# Editing an antibody Fv against a DUF3263 domain-containing protein

A surface that mixes charged, polar and oily side chains poses a problem of exchange: each polar group that a binder covers gives up water and needs a well-placed partner in return. The target here, a DUF3263 domain-containing protein from Microbacteriaceae, presents such a surface on its helices and loops. Every structure and binding outcome below is computed, and none comes from a measurement.

Target sequence: MGEAERAGADGTPVGPAPATGLSDRDRAVLDFEARGWKHAGAKEQAIRSQFGLSAARYYQLLGRVIESPAALVHDPMLVRRLQRVRADRLEARTERLRPPR

Starting Fv: VH: QVQLVQSGAEVKKPGASVKVSCKASGYTFTDLEINWVRQATGQGLEWMGWIDPESGSTGYAQKFQGRVTMTRNTSISTAYMELSSLRSEDTAVYYCARPPPDIPGIGFDYWGQGTTVTVSS VL: QSVLTQPPSVSAAPGQKVTISCSGSSSNIGNKLVSWYQQLPGTAPKLLIYDNSERPSGIPDRFSGSKSGTSATLGITGLQTGDEADYYCGTLDSSSSPGLVFGGGTKLTVL

Backbone model:
Amino acid sequence: MGEAERAGADGTPVGPAPATGLSDRDRAVLDFEARGWKHAGAKEQAIRSQFGLSAARYYQLLGRVIESPAALVHDPMLVRRLQRVRADRLEARTERLRPPR
Amino acid sequence: QVQLVQSGAEVKKPGASVKVSCKASGYTFTDLEINWVRQATGQGLEWMGWIDPESGSTGYAQKFQGRVTMTRNTSISTAYMELSSLRSEDTAVYYCARPPPDIPGIGFDYWGQGTTVTVSS
Amino acid sequence: QSVLTQPPSVSAAPGQKVTISCSGSSSNIGNKLVSWYQQLPGTAPKLLIYDNSERPSGIPDRFSGSKSGTSATLGITGLQTGDEADYYCGTLDSSSSPGLVFGGGTKLTVL
């Protein structure tokens, strides 16, 4: 369980170093998703209570979080499930927009 | 440049109402919630509520339920906070604030300059 | 009484380090992201720390934040006289009145 060494090889200040571990925000998002939500309305109220966000803003954040390599390492089954749900939703949306022919 | 510019100071009598405005510029007003926070002289910060400018949905702190109304006018990028049945305890500086666009939630990176409301008989 | 408890004041000499604590509960700090604000006299609060430990652009790295259990800590190193201010922690609370809560504030005096 050792931490990977975080190295700026050339010593140049780079903005916040890329997370080699999961950020507190990303962890909070994944923990929230791990709770298992049945009803969209209850989830949206909980999003407001937990994060202070609209549903739209929350789902934008979730999309970025599940593309993080650190998120996948943290909870691979959850993240892969969330990625698949997003991919299926994008496929369904693309099919609805495809011209008939 | 993001700015939140608030209306000027108000002097009110007990039992009156006050409506403070907060005009946003430098970003898309409907993208980010506006929060209202007040501070009595020599006291700490007290959250009053928020409004989602897109939908107009609000959430109020329990202490202010029934006395506060938060609204907005999207055509002029302005949020409003109205507090009714004023008491001397409502004497405070009232701030509007917003979170950063890519750091959602509770960290408010821009605040209005504050509006002093004095309630005295 | 504030839901989040901060010491009323702290002080240290220029160049020294100080920490400011913020004690809460599992309904807030223990389960929610914490922010910290600096308020210089006569001005609006300024965001110092968000998401427990992140600094917005323009905040020097001598300001740091951390969280353990139900307590959050703001650290300030290399104290300067310009750091004299009130400091507030803030977070969401899901107990009796869901919404944002602030600590009572800590006055920092730089000797």

Binder residues are marked VH or VL and numbered sequentially along each chain, not by an antibody convention. Each mutant is made from the template, meaning the best design so far. The first template is the starting Fv, which has no reliably predicted position on the target.

Mutant 1. For this binder, VH D31->R + VH P100->K is predicted to hinder binding. The edits reverse a charge in CDR-H1 and replace a rigid CDR-H3 proline with a flexible cation. Added positive charge may suit an arginine-rich target poorly, but neither design has a dependable pose in which to check this.

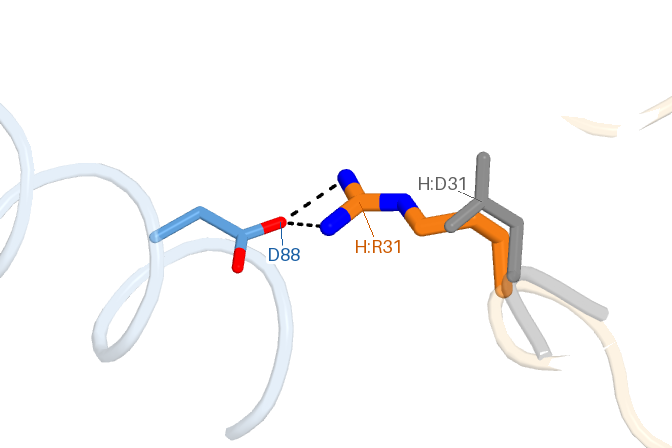
VH D31->R near target D88, with the template laid onto the mutant's pose, the old side chain gray, the new one orange and the target's residues blue. Only one of the repeated predictions is pictured each time, with dashes for its possible hydrogen bonds; the description keeps to bonds found in a majority of the models.

Mutant 2. Judged against the template, VH G105->S + VL L33->F confers diminished predicted binding. Serine restricts the backbone freedom of CDR-H3, and phenylalanine adds bulk to CDR-L1. The complex remains uncertain, so neither change can be tied to a contact.

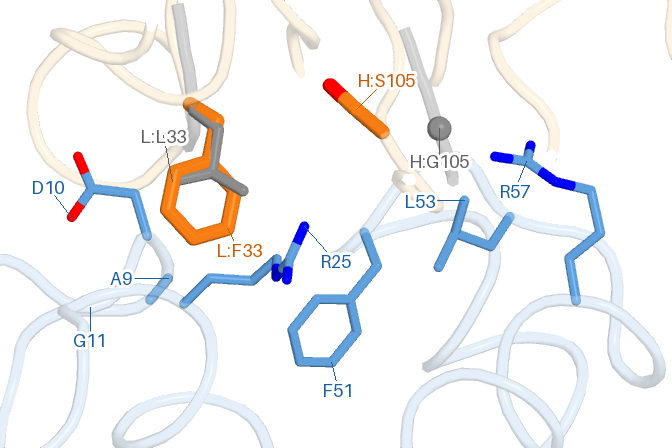
VH G105->S + VL L33->F, overlaid in the mutant's pose, with target residues including R25, F51, L53 and R57.

Mutant 3. Modelling VL N52->H suggests poorer binding. A small amide in CDR-L2 gives way to a larger ring with different hydrogen-bonding geometry. Without a trustworthy pose, the cause of the loss stays open.

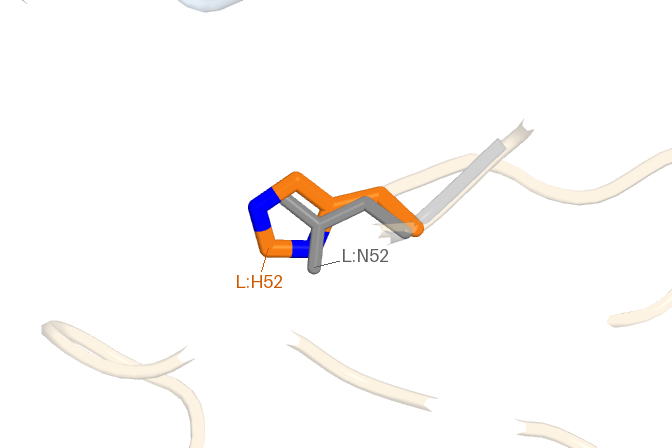
VL N52->H, overlaid in the mutant's pose, with no target residue close enough to draw.

Mutant 4. The VL K32->L + VL D51->W mutant is expected to bind less tightly than the template. Charged side chains in CDR-L1 and CDR-L2 become hydrophobic. Such groups pay off when buried against a matching surface, and the prediction establishes no such fit.

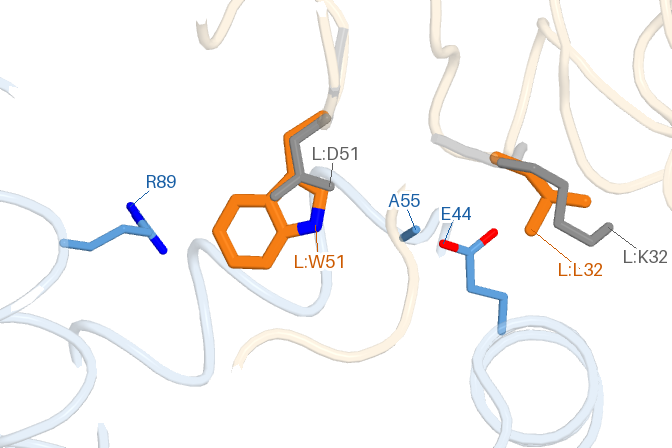
VL K32->L + VL D51->W, overlaid in the mutant's pose, with target E44, A55 and R89.

Mutant 5. For this binder, VL N31->K + VL S94->R hinders predicted binding. Long cations replace short polar groups in CDR-L1 and CDR-L3. As in mutant 1, repulsion from the target's arginines is plausible, although the placement is too uncertain to show it.

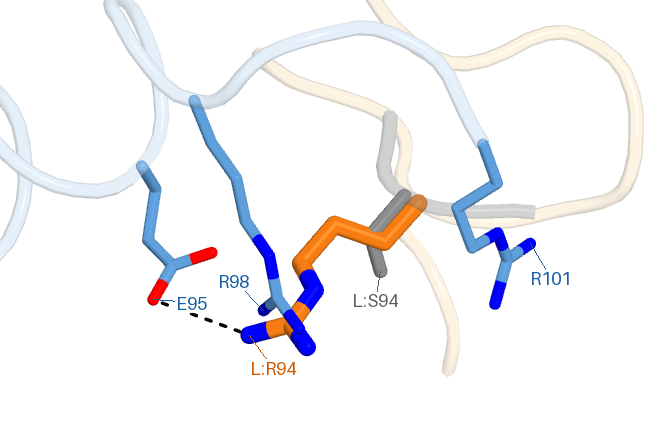
VL S94->R, overlaid in the mutant's pose, with target E95, R98 and R101.

Mutant 6. Relative to the template, VL L92->P confers weaker computed binding. Proline removes both a projecting hydrophobic side chain and a backbone NH from CDR-L3. Either packing or loop shape could suffer, and there are no reliable contacts to distinguish them.

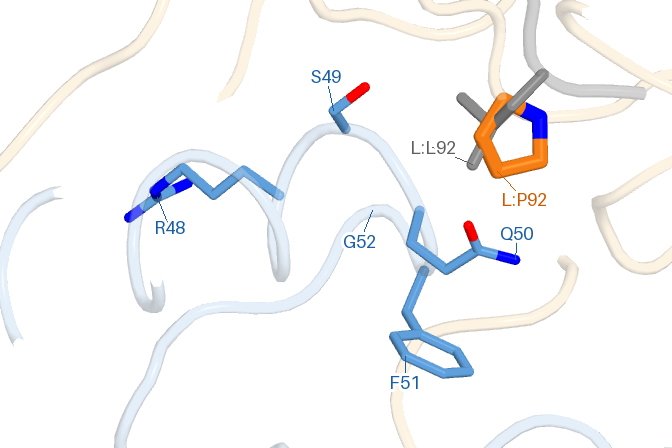
VL L92->P with the target segment from R48 to G52.

Mutant 7. Modelling VH I103->D + VL N52->K points to poorer binding. A hydrophobic CDR-H3 residue becomes acidic, and the CDR-L2 amide becomes basic. Again no settled pose explains the result, and the starting Fv remains the template.

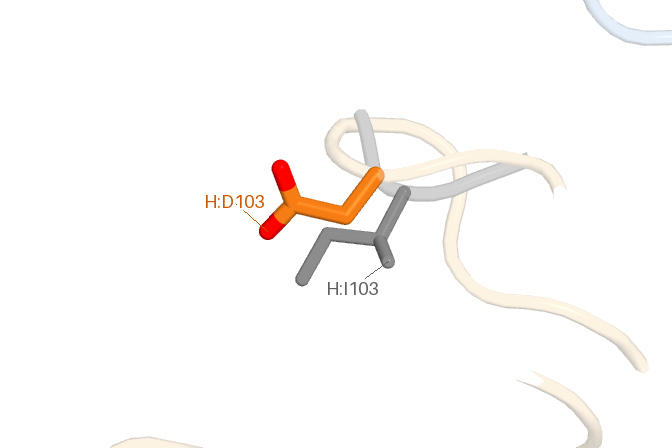
VH I103->D, overlaid in the mutant's pose, with no target residue within drawing range.

Mutant 8. The VH E33->D mutant is predicted to bind far more tightly than the template. A well-defined complex now appears, in which VH D33 of CDR-H1 forms a salt bridge with target R48. Aspartate keeps the charge of glutamate but is one methylene shorter, so the gain probably comes from geometry: the shorter arm may meet the arginine while letting neighbouring loops settle. The edit is carried forward.

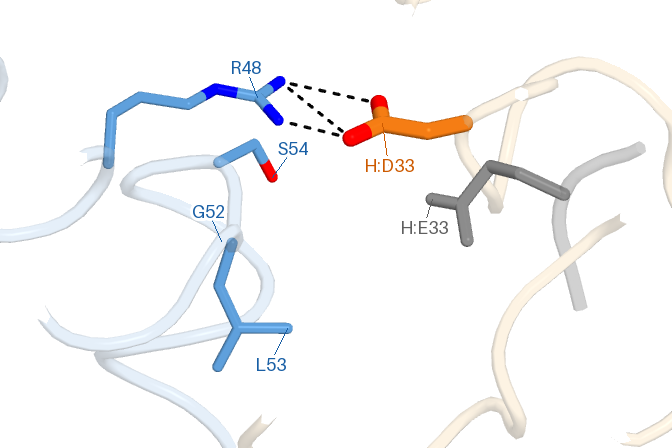
VH E33->D with target R48, G52, L53 and S54.

Mutant 9. For this binder, VL N31->D + VL L92->F greatly hinders predicted binding. In the template, VL N31 makes a backbone hydrogen bond to target Q50, and VL L92 rests against target F51. The mutant loses its defined pose. A new charge or a bulkier ring may disturb this shared patch, but their effects cannot be separated.

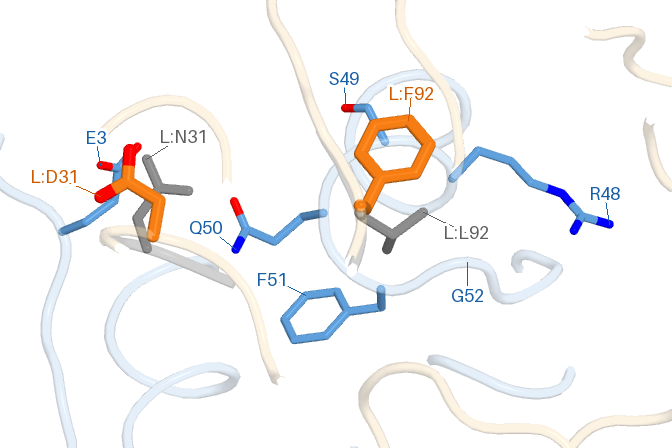
VL N31->D + VL L92->F, overlaid in the template's pose, with target residues including Q50 and F51.

Mutant 10. Judged against the template, VH D102->N confers diminished modelled binding. This CDR-H3 aspartate grazes target R25 and R64, whereas asparagine keeps only the marginal contact with R64. The two side chains are nearly the same size, which suggests that negative charge is useful near these arginines even without a salt bridge.

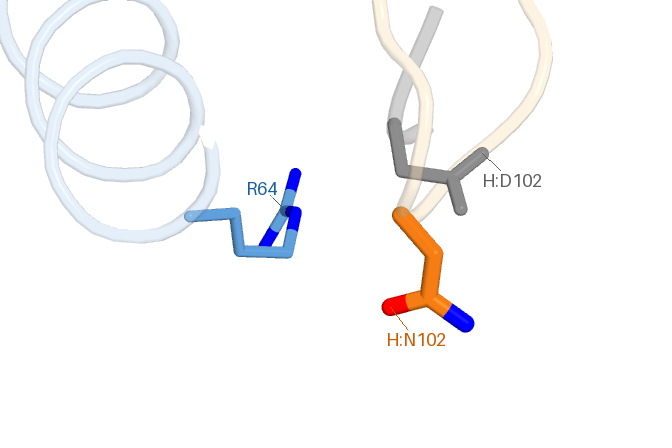
VH D102->N with target R64.

Mutant 11. Modelling VL N31->H suggests weaker binding. The backbone hydrogen bond to target Q50 survives, but the pose shifts. Accommodating the larger ring may cost some fit elsewhere, so keeping a local bond does not guarantee an equally good interface.

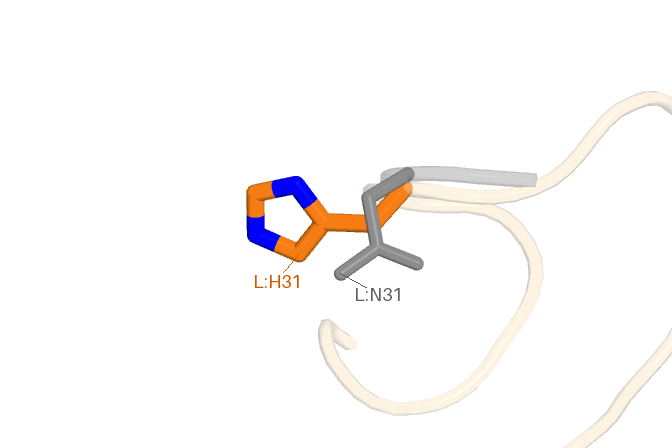
VL N31->H, overlaid in the mutant's pose, with no target residue near enough to appear.

Mutant 12. The VH L32->D + VL K32->M mutant is expected to bind more tightly than the template. VH position 32 only brushes target R57 before and after, and VL position 32 continues to lie against target Q50. The neighbouring VH D31 actually loses its salt bridge to R57, so the contacts do not explain the gain. Both edits make the binder more negative, and methionine may be cheaper to bury than lysine, but neither can be credited alone. Both enter the template.

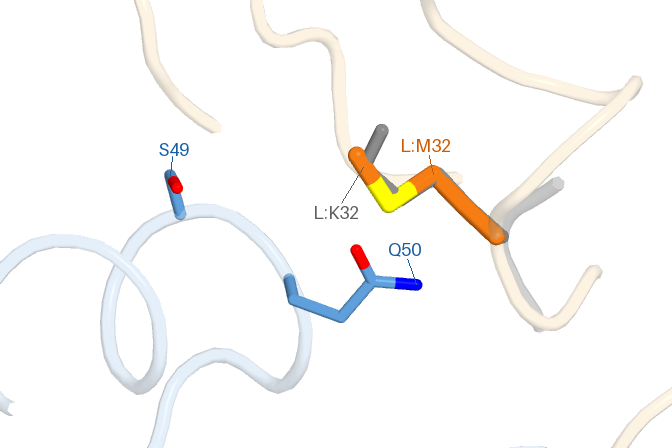
VL K32->M with target S49 and Q50.

Mutant 13. For this binder, VH I106->P is predicted to be roughly binding-neutral. The CDR-H3 isoleucine skims target F51 and G52, while proline makes no persistent contact. Those glancing interactions apparently contribute little. The template is unchanged.

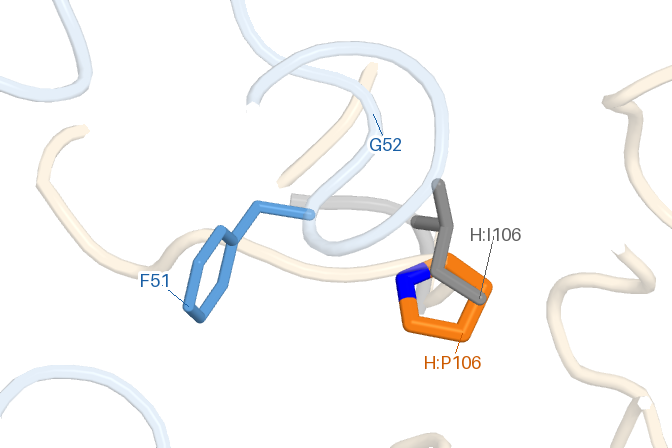
VH I106->P with target F51 and G52.

Mutant 14. Compared with the template, VL L33->H + VL N52->K confers sharply diminished predicted binding. VL L33 ordinarily lies against target D24 and R25, while VL N52 packs against D24 and hydrogen-bonds to it. The mutant has no dependable pose. Lysine might seem a natural partner for D24, but it is long and brings positive charge toward R25, and histidine may pack less well than leucine. Either could be responsible.

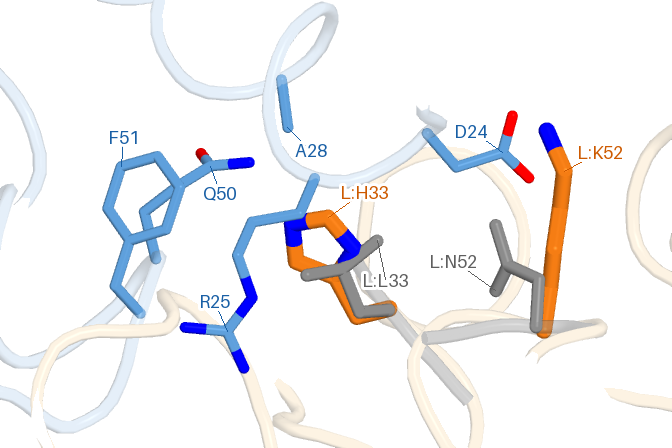
VL L33->H + VL N52->K, overlaid in the template's pose, with target residues including D24, R25 and A28.

Mutant 15. Modelling VH P104->Q + VL L92->F indicates much poorer binding. In the template, VH P104 of CDR-H3 makes a backbone hydrogen bond to target R25, and VL L92 fits against target Q50 and F51. The mutant cannot be placed reliably. Glutamine may loosen the loop that presents this bond. Phenylalanine at VL 92 also accompanies the large loss in mutant 9, although neither mutant isolates it.

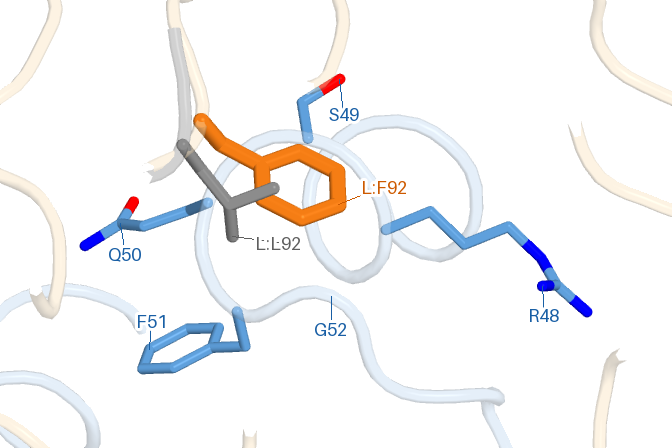
VL L92->F with target R48, S49, Q50, F51 and G52.

Mutant 16. The VH I106->F mutant is computed to bind less tightly than the template. The ring keeps a faint contact with target F51 and loses the one with G52, against which VL L92 now packs. Since proline is tolerated here, the likelier difficulty is the added bulk rather than the missing isoleucine.

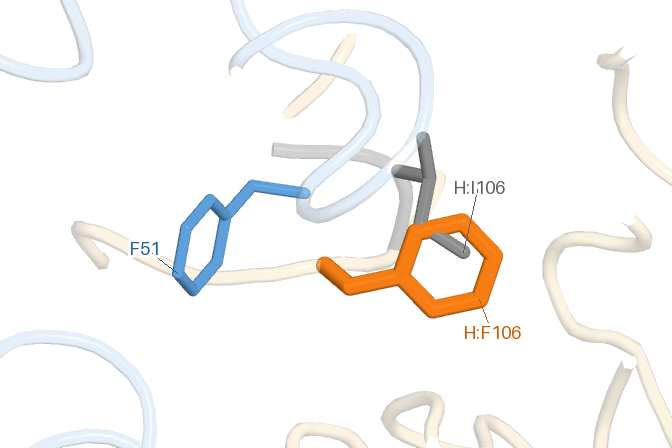
VH I106->F, overlaid in the mutant's pose, with target F51.

Mutant 17. For this binder, VH I103->Y + VL L92->S severely hinders predicted binding. VH I103 has only a light contact with target R25, whereas VL L92 packs against target Q50 and F51. With both replaced, the pose becomes uncertain. Serine is probably too small and polar to stand in for leucine, though tyrosine could also crowd CDR-H3.

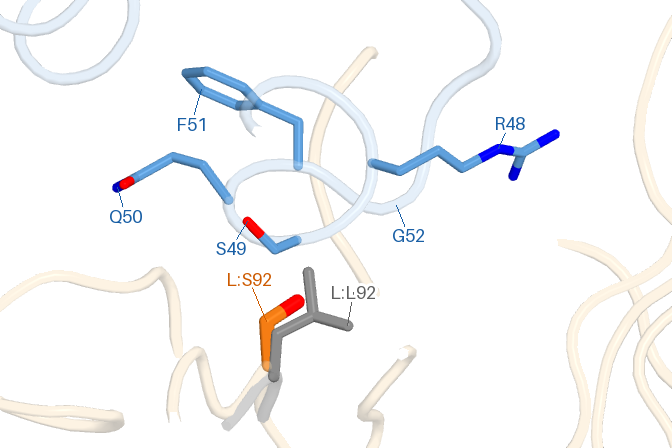
VL L92->S, overlaid in the template's pose, with target R48 through G52.

Mutant 18. Judged against the template, VH I106->P + VH G107->N confers improved predicted binding. Proline here retains the light contacts with target F51 and G52, and asparagine just reaches target R25, where glycine had no lasting contact. Proline alone is about neutral on this same template, so the gain appears to need VH N107, perhaps in cooperation with it. The new contact is slight, and a stiffer CDR-H3 may matter as well. Both edits are kept.

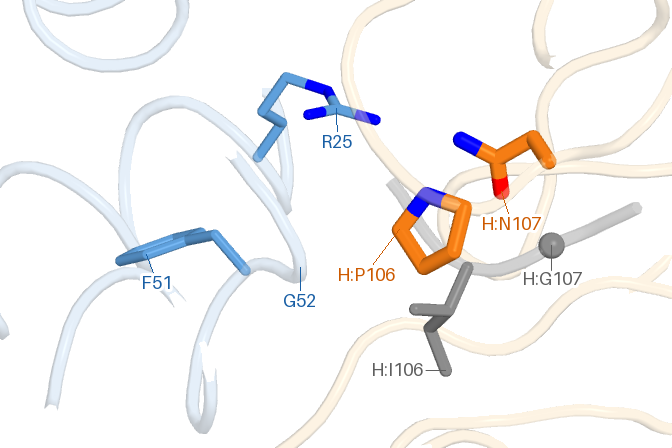
VH I106->P + VH G107->N with target R25, F51 and G52.

The best design of the series is mutant 18, which is predicted to bind far better than the starting Fv and has a confidently modelled interface. It carries VH L32->D + VH E33->D + VH I106->P + VH G107->N + VL K32->M.

Final Fv: VH: QVQLVQSGAEVKKPGASVKVSCKASGYTFTDDDINWVRQATGQGLEWMGWIDPESGSTGYAQKFQGRVTMTRNTSISTAYMELSSLRSEDTAVYYCARPPPDIPGPNFDYWGQGTTVTVSS VL: QSVLTQPPSVSAAPGQKVTISCSGSSSNIGNMLVSWYQQLPGTAPKLLIYDNSERPSGIPDRFSGSKSGTSATLGITGLQTGDEADYYCGTLDSSSSPGLVFGGGTKLTVL

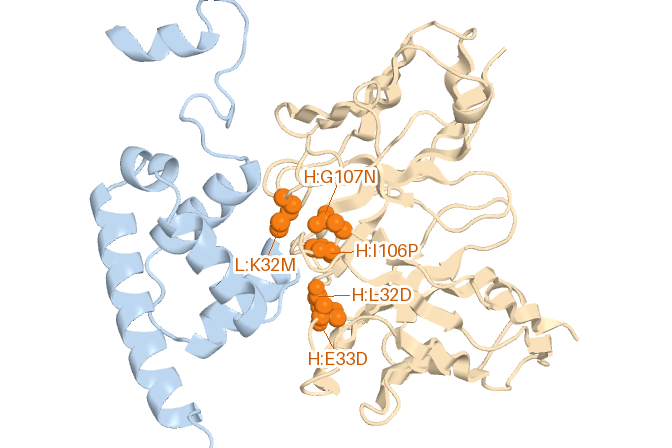
The whole final complex, with the target pale blue, the binder pale orange and the side chains that differ from the start as orange spheres.

The predictions favor a binder that meets this target's helical arginines with short acidic side chains. In the final model, VH D33 pairs with target R48, VH D32 with R57, and VL D51 with R25. The clearest preference is at VH 33, where aspartate far outperforms glutamate. Even at the fringe, VH 102 does better as an acid than as an amide.

Around these salt bridges, the models favor close packing by moderately sized nonpolar groups: VL L92 on target F51, VL M32 on Q50, and VL L33 on D24 and R25. VH W50, which is not varied, lies against target R48. Asparagine suits VL 31, with its backbone hydrogen bond to target Q50, and VL 52, which hydrogen-bonds to target D24. A proline-rich CDR-H3 adds backbone hydrogen bonds from VH P101 to target R57 and from VH P104 to R25, with P104 also packing against R25 and L53. Further along that loop, VH P106 with VH N107 is the preferred pair.

The predictions argue against histidine at VL 31 or VL 52, phenylalanine at VH 106 and, mostly on the evidence of paired edits, added positive charge or replacement of VL L92. They favor acids of suitable reach, set among side chains that fit the surface without crowding it.